Student: The target is an XRE family transcriptional regulator from Streptomycetaceae. What chemical problem does the site pose?

Tutor: Its largely helical surface mixes leucines and tyrosines with arginines and glutamates, so a binder must cover greasy patches while satisfying nearby charges. All structures and outcomes here are model predictions, and experiments might show something different.

Student: The target sequence is: MEQLPDSVDLDIFERRIGAALRTIRQVRGCSLHGALDVFTERYEVLRREQPDRFRLTREEYSEGVYT

The starting antibody Fv is: VH: QVQLPESGPRLVKPSETLSLTCSVSGESSDNYVEFWTWIRQHPGKGLEWIGNILLGGFTNYSPSLKTRLTISIDTSKNQFYLRLNSATAADTAVYYCARSELSTYGDHLIASGADVWGQGTTVTVSS VL: DIVMTQSPLSLPVTPGEPASISCRSSQSLLNDYGINLLDWYLQKPGQSPQLLIYLASNRASGVPDRFSGSGSGTYFTLKISRVEAEDVGVYYCMQTLKYPQTFGQGTKVEIK

Co-folded model of the target and the binder:
């Protein structure tokens, strides 16, 4: 199991989705689809375990996510 | 060329559930992923966005419909679904499914707009 | 909700002449990265909508170069440099910045 850099969690908390995906692709050597799967899994872990670190609600987070 | 045929009952009784399926044939790649949108058009009217599903199953619904609306996808079947509960005559429309692509550009995700549309299916809600 | 207002609503044209359709939004469509989240669609009679322009100015694949999009912020224009008979139909702008995503009311283009 490859460890993700701490910067990925920070990017997830701050809704820097493109930066998180770029780092995941670099570390894992995966496609954009693979990086999105990794991102989504980590996002759900962070929502459960560290909810106070998010400033956006789940609905707010997904608004304009593909920009 | 990718095709998005819609299917489902064309006549729905009031208070029943409107259920549609969009069969998708496109594939994601190293360079992009797809996301899916439902859009409807009432008789003689313009286009209305209903909702979409993107990024790890995130669903977004039109506020006017969201209490009755469920959008889902089954990637193993390549099928994209719409359920609209408690149908009324106001739900009579042509329903379209549409595909958009997300790709990376530097640190950004870029959407291409809805570049593939189904042929549309007319749903009539009537007793 | 972001209101999208198109002008004109009806546009009779003569083949070979230029046409121009405007779209105004009730708020800026620029995202945090300076990208305008505005698309243009054409719905030909009896057909599904088709994408013409995405992100204000990019032509979709297979769209003839007589179609162009421009504008930024709250005001956008679709231009057809020389209208052809196959260009008839209803043109819609659409904003994708905020949910619900919203369309303009449409501009019906028809040959005189």
């Amino acid at each position: 199991m490859e460890q993700l850099p701490d910067s990925v969690d920070l990017d997830i908390f701050e809704r820097r989705i493109g930066a998180a995906l770029r780092t995941i692709r670099q570390v894992r050597g995966c496609s954009l689809h693979g990086a999105l799967d990794v991102f989504t899994e980590r996002y759900e872990v962070l929502r459960r375990e560290q909810p106070d670190r998010f400033r956006l609600t789940r609905e707010e987070y997904s608004e304009g996510v593909y920009t | 060329q990718v095709q998005l045929p819609e299917s489902g009952p064309r006549l729905v009784k009031p208070s029943e559930t409107l259920s549609l399926t969009c069969s998708v044939s496109g594939e994601s790649s190293d360079n992009y992923v797809e996301f899916w949108t439902w859009i409807r058009q009432h008789p003689g009217k313009g286009l209305e966005w209903i909702g979409n599903i993107l990024l790890g199953g995130f669903t977004n619904y039109s506020p006017s419909l969201k209490t009755r609306l469920t959008i889902s996808i089954d990637t193993s079947k390549n099928q994209f679904y719409l359920r609209l509960n408690s149908a009324t005559a106001a739900d009579t429309a042509v329903y379209y499914c549409a595909r958009s692509e997300l790709s990376t550009y530097g640190d950004h995700l870029i959407a291409s707009g809805a570049d593939v549309w189904g042929q549309g299916t007319t749903v009539t809600v009537s007793s | 909700d972001i209101v999208m207002t198109q002008s004109p609503l009806s546009l009779p044209v003569t083949p070979g002449e230029p046409a121009s359709i405007s779209c105004r939004s009730s708020q800026s469509l620029l995202n945090d990265y300076g990208i305008n989240l505005l698309d243009w669609y054409l719905q030909k009679p009896g057909q599904s909508p088709q994408l013409l322009i995405y992100l204000a100015s990019n032509r979709a694949s297979g769209v003839p170069d007589r179609f162009s999009g421009s504008g930024s912020g709250t005001y956008f224009t679709l231009k057809i440099s020389r209208v052809e008979a196959e260009d008839v139909g209803v043109y819609y702008c659409m904003q994708t910045l905020k949910y619900p995503q919203t369309f303009g009311q449409g501009t019906k283009v028809e040959i005189k």

How does it sit?

Tutor: H: and L: mark the heavy and light chains, each numbered sequentially; target residues have no prefix. H:Val33 rests on Leu32, His33 and Leu36, H:Phe58 meets Tyr43, and several heavy-chain side chains surround Tyr66. H:Asp107 and H:Lys66 form salt bridges with Arg22 and Glu59.

Student: Would ordering H:Phe58Tyr give me a better binder?

Tutor: No, a worse one is predicted. The CDR-H2 phenylalanine packs against Tyr43, perhaps leaving no room for a hydroxyl. The variant's placement is too uncertain to confirm that.

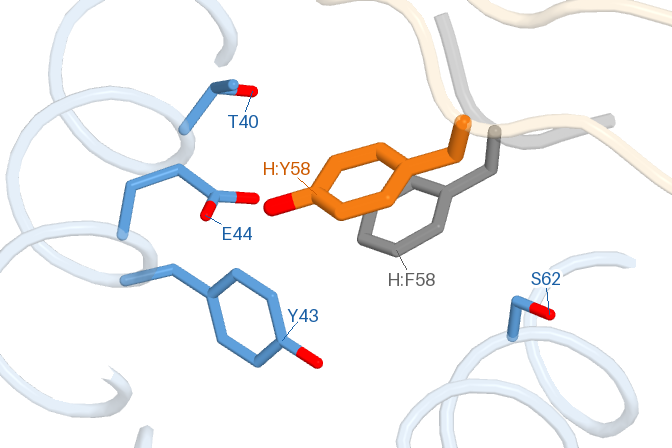
H:Phe58Tyr near Thr40, Tyr43, Glu44 and Ser62, with the old side chain gray, the new one orange and target residues blue. Dashes in these pictures mark polar contacts in a single prediction; the text follows the consensus of the predictions, so the two can differ.

Student: Claim: H:Leu54Phe beats the running best. Agree or disagree?

Tutor: Disagree; it is predicted to be about equal. This CDR-H2 leucine grazes Val65 and Tyr66, while the ring packs against Ser62 and Tyr66. Hydrogen bonds appear elsewhere, but H:Thr104 leaves Leu32, possibly offsetting the gains.

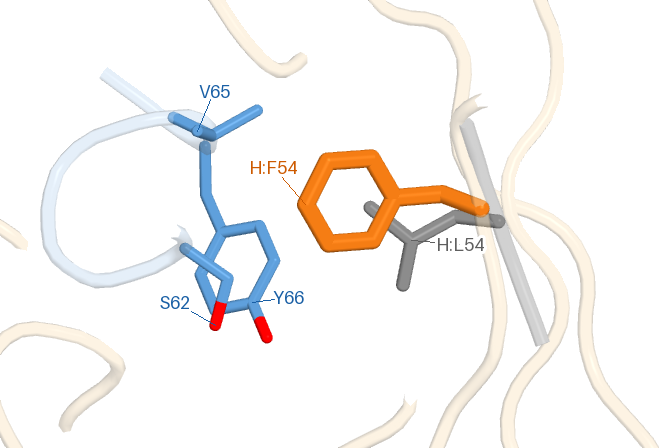
H:Leu54Phe beside Ser62, Val65 and Tyr66.

Student: Should H:Tyr105Glu be avoided?

Tutor: No, it boosts predicted binding and joins the running best. Neither side chain at this CDR-H3 position steadily touches the target, though H:Leu54 now settles against Tyr66. Glutamate might suit the arginine-rich surroundings, but no direct contact explains the gain.

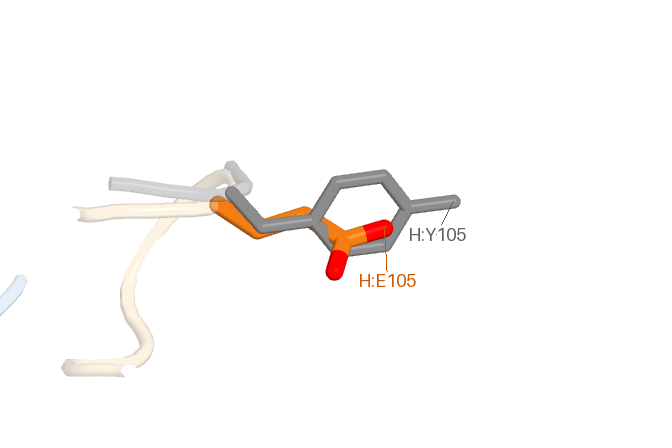
H:Tyr105Glu, with no target residue close enough to draw.

Student: How should H:Leu54Asn rank against the running best?

Tutor: Below it, in the predictions. Both residues pack against Tyr66, but an amide may suit that ring less well. Elsewhere, despite some new contacts, H:Asn31 loses its hydrogen bond to Arg25 and H:Val33 leaves His33.

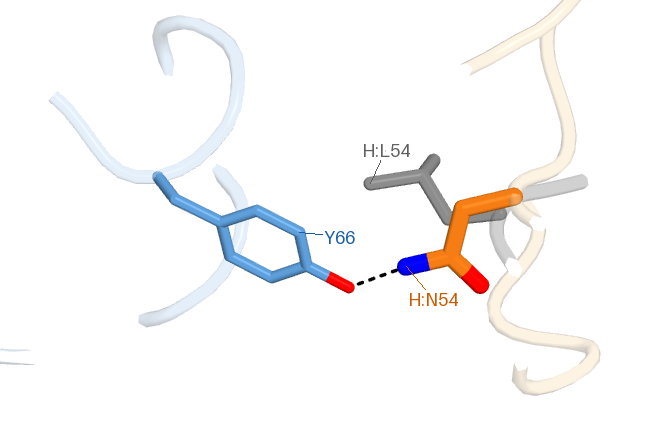
H:Leu54Asn beside Tyr66.

Student: Is H:Tyr32Leu likely to reinforce the interaction?

Tutor: No, it is expected to leave it as is. Either side chain in this CDR-H1 position only brushes the target's Leu32, so the ring probably contributes little.

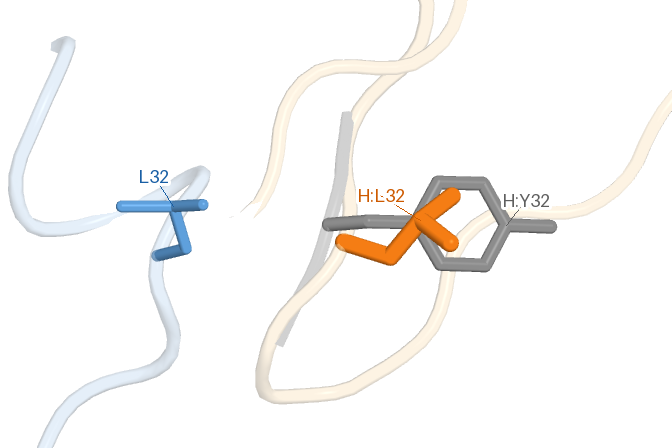
H:Tyr32Leu near the target's Leu32.

Student: Would ordering L:Tyr99His get me a better binder?

Tutor: Yes, by prediction, and it is carried forward. In CDR-L3, histidine keeps tyrosine's packing and backbone hydrogen bond with Glu63. H:Phe58 gains Phe39 and L:Asn31 bonds to Tyr66's backbone, while H:Leu54 loosens from Tyr66. A smaller, polar ring may fit this acidic stretch better.

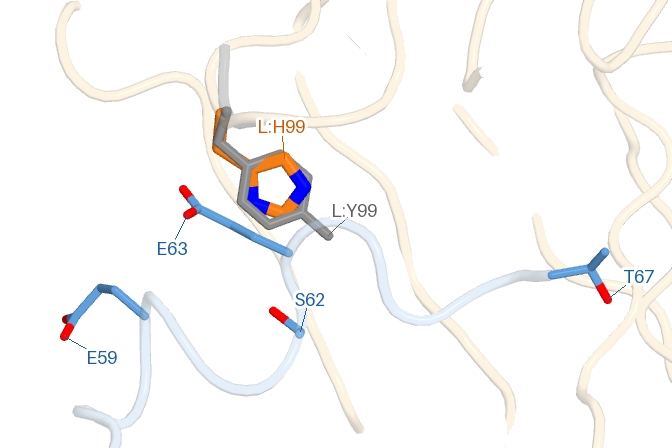
L:Tyr99His with Glu59, Ser62, Glu63 and Thr67.

Student: Claim: H:Leu102Val binds better than the running best. Agree?

Tutor: Disagree; computed binding is about equal. Both CDR-H3 side chains pack against Tyr66, and H:Leu54 regains that ring too. A shorter hydrophobe apparently suffices.

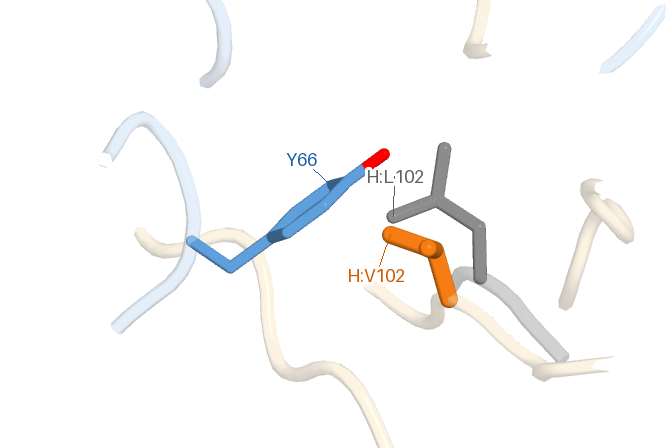
H:Leu102Val beside Tyr66.

Student: Should I avoid H:His108Tyr?

Tutor: Not necessarily; it is predicted to be neutral. The CDR-H3 histidine only skims Thr67, and tyrosine finds no lasting partner. Gains and losses elsewhere seem to cancel.

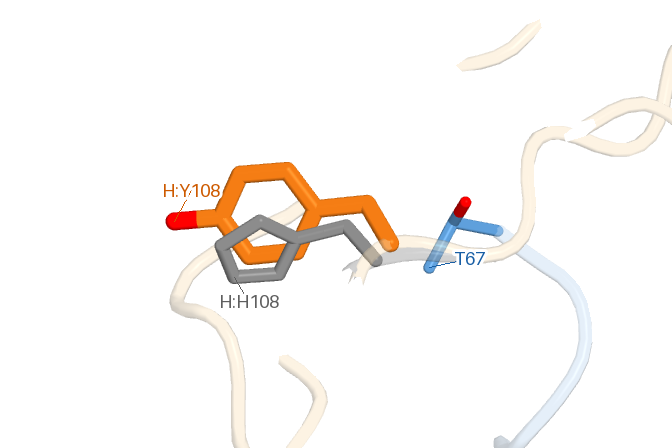
H:His108Tyr near Thr67.

Student: Where should H:Ile110Asp rank?

Tutor: Below the running best in predicted binding. The CDR-H3 isoleucine hardly reaches Thr67, whereas aspartate hydrogen-bonds to it. However, contacts rearrange elsewhere, and those with Arg25 and His33 that H:Leu54Asn costs are lost again. Isoleucine may support the loop's shape, which a new bond cannot replace.

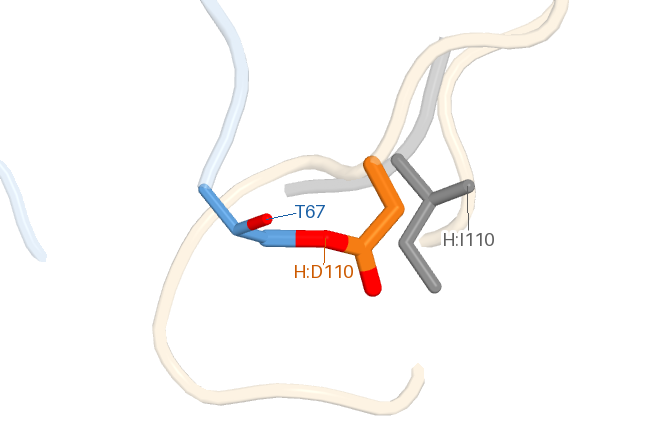
H:Ile110Asp near Thr67, with the old binder laid onto the new pose.

Student: Is L:Leu97Ile likely to strengthen the interaction?

Tutor: No, the model leaves it about the same. This CDR-L3 position bonds to Gly64 backbone to backbone, which either isomer can do. H:Phe58 loses Thr40 at no evident cost.

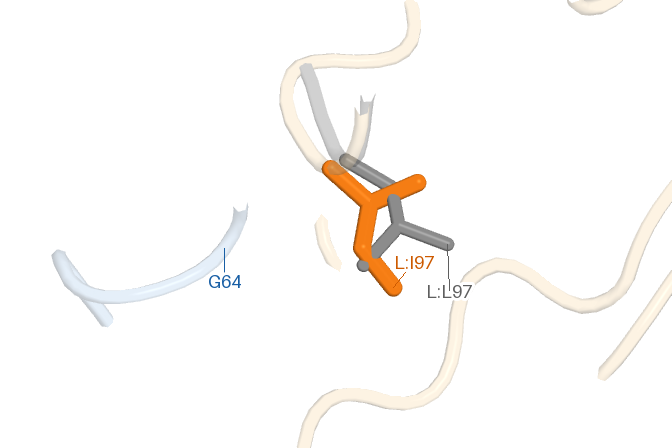
L:Leu97Ile beside Gly64.

Student: Would ordering H:Leu54Thr give me a better binder?

Tutor: No, an equivalent one is predicted. Leucine here grazes Leu36 and Tyr66, threonine only Tyr66. Since phenylalanine is also tolerated and asparagine is not, some nonpolar surface may matter more than size.

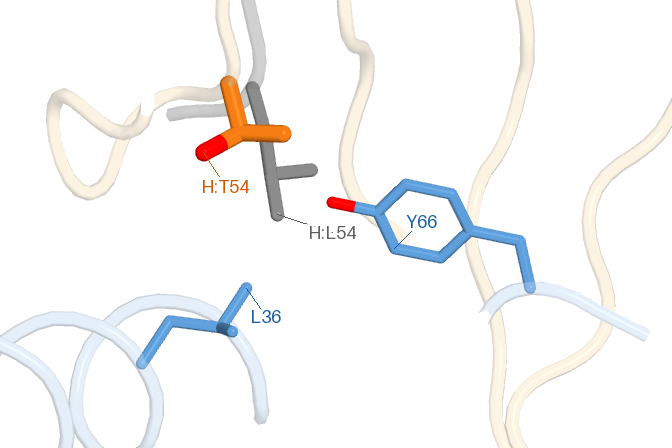
H:Leu54Thr near Leu36 and Tyr66.

Student: Claim: L:Tyr33Val improves on the running best. Agree or disagree?

Tutor: Disagree; they are modelled as about equal. The CDR-L1 tyrosine lightly touches Arg15, Val65 and Thr67, and valine only Thr67. L:Asn31 also loses its bond to Tyr66, so these contacts look dispensable.

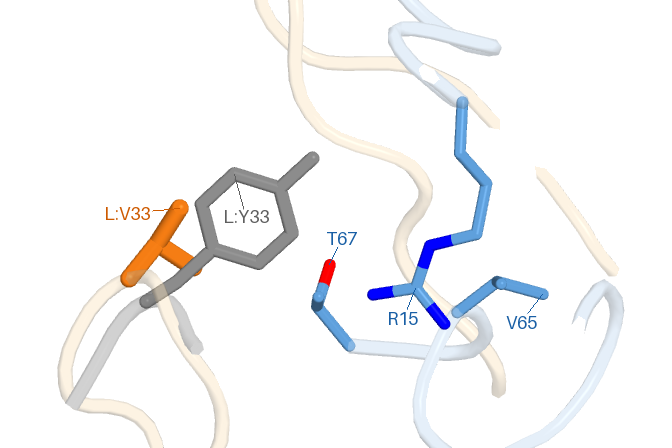
L:Tyr33Val near Arg15, Val65 and Thr67.

Student: Should L:Ile35Phe be avoided?

Tutor: Not necessarily; its predicted effect is neutral. Both CDR-L1 residues pack against Thr67, so extra bulk seems to add little. H:Leu54 gains Tyr66 while L:Asn31 releases it.

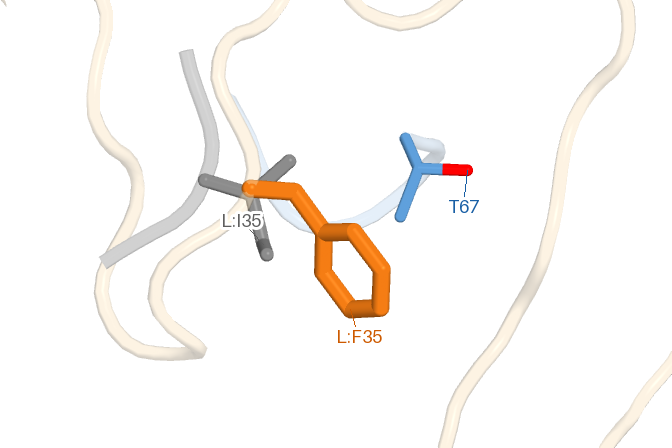
L:Ile35Phe beside Thr67.

Student: How should H:Leu109Gln rank against the running best?

Tutor: Below it, the model says. This CDR-H3 leucine packs against Ile17 and Tyr66, and its backbone bonds to Thr67. Glutamine keeps only Ile17, and the pose shifts. A polar amide probably bridges those hydrophobic side chains poorly.

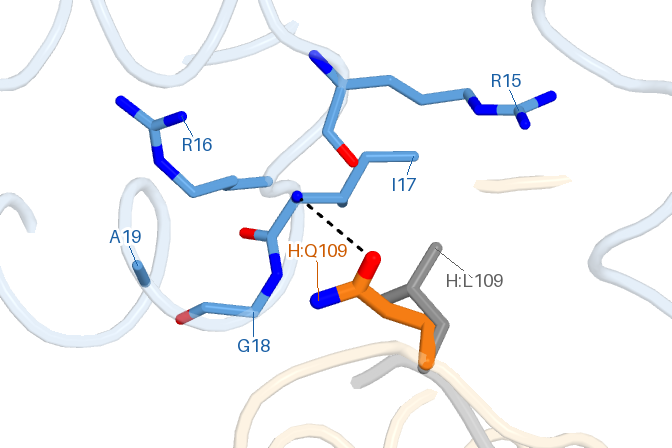
H:Leu109Gln with Arg15, Arg16, Ile17, Gly18 and Ala19, the old binder laid onto the new pose.

Student: Is H:Thr104Val likely to reinforce the interaction?

Tutor: Yes, reinforcement is predicted, and it joins the running best. Both CDR-H3 residues pack against Leu32, but valine replaces a hydroxyl with a methyl, plausibly a better match for leucine. H:Phe35 and H:Asn52 gain Tyr66, and H:Leu54 gains Leu36. The H:Asn31 bond to Arg25 disappears, so its loss alone is unlikely to explain the earlier setbacks.

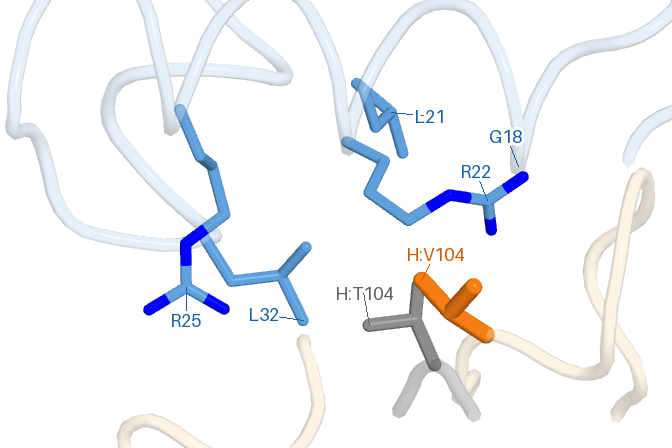
H:Thr104Val with Gly18, Leu21, Arg22, Arg25 and Leu32.

Student: Would ordering H:Ile110Val give me a better binder?

Tutor: No, a worse one is expected. Isoleucine brushes Tyr66 and Thr67, valine only Thr67. Such faint contacts explain little, but with aspartate also worse, isoleucine's full nonpolar bulk may support the loop.

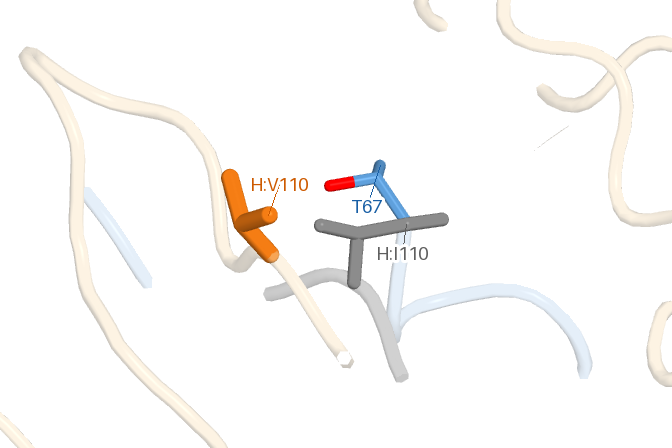
H:Ile110Val near Thr67.

Student: Claim: H:Ile53Lys is the better binder. Agree?

Tutor: Disagree; it is predicted to bind worse. The CDR-H2 isoleucine just reaches Tyr66, and lysine makes no stable contact. Some contacts return elsewhere, but H:Asn52 and H:Leu54 lose contacts with Tyr66, and H:Phe58 loses its backbone bond to Ser62. The charge may unsettle this loop.

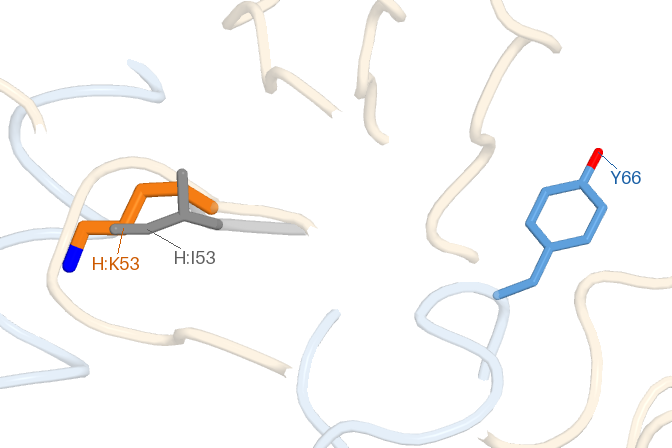
H:Ile53Lys near Tyr66.

Student: Should H:Ser28Val be avoided?

Tutor: Not necessarily; it is computed to be neutral. The CDR-H1 serine grazes His33; valine does not, though H:Ser29's backbone bonds to it instead. The position looks peripheral.

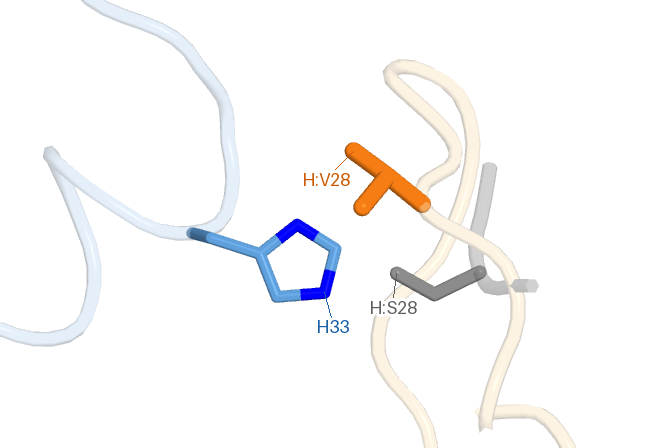
H:Ser28Val near His33.

Student: Which design is best overall?

Tutor: The one combining H:Tyr105Glu, L:Tyr99His and H:Thr104Val. It is predicted to bind far better than the start, with a confidently modelled interface.

Its sequence is: VH: QVQLPESGPRLVKPSETLSLTCSVSGESSDNYVEFWTWIRQHPGKGLEWIGNILLGGFTNYSPSLKTRLTISIDTSKNQFYLRLNSATAADTAVYYCARSELSVEGDHLIASGADVWGQGTTVTVSS VL: DIVMTQSPLSLPVTPGEPASISCRSSQSLLNDYGINLLDWYLQKPGQSPQLLIYLASNRASGVPDRFSGSGSGTYFTLKISRVEAEDVGVYYCMQTLKHPQTFGQGTKVEIK

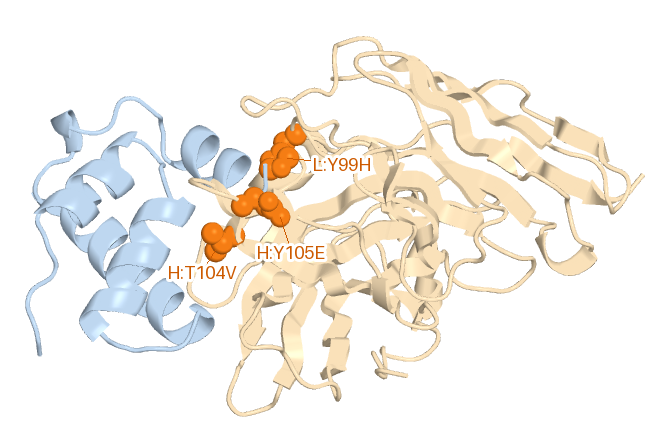
The final complex, with the target pale blue, the binder pale orange and side chains that differ from the start as orange spheres.

Student: So what does this target want from a binder?

Tutor: The predictions favor nonpolar cover for its greasy patches. H:Phe35, H:Leu54 and H:Leu102 gather around Tyr66, H:Val33 and H:Val104 cover Leu32, and H:Leu109 meets Ile17. H:Phe58 lies among Phe39, Thr40, Tyr43, Tyr61 and Val65. Polar partners complete the interface: H:Asp107 for Arg22, H:Lys66 for Glu59, H:Asn60 for Ser62 and L:His99 for Glu63. Glutamate is preferred to tyrosine at H:105, even without direct contact.

They disfavor a hydroxyl on H:Phe58, amides at H:54 and H:109, lysine at H:53, and aspartate or valine at H:110. Most swaps at the fringe make little predicted difference, but those two isoleucines suggest that a residue can matter while scarcely touching the target.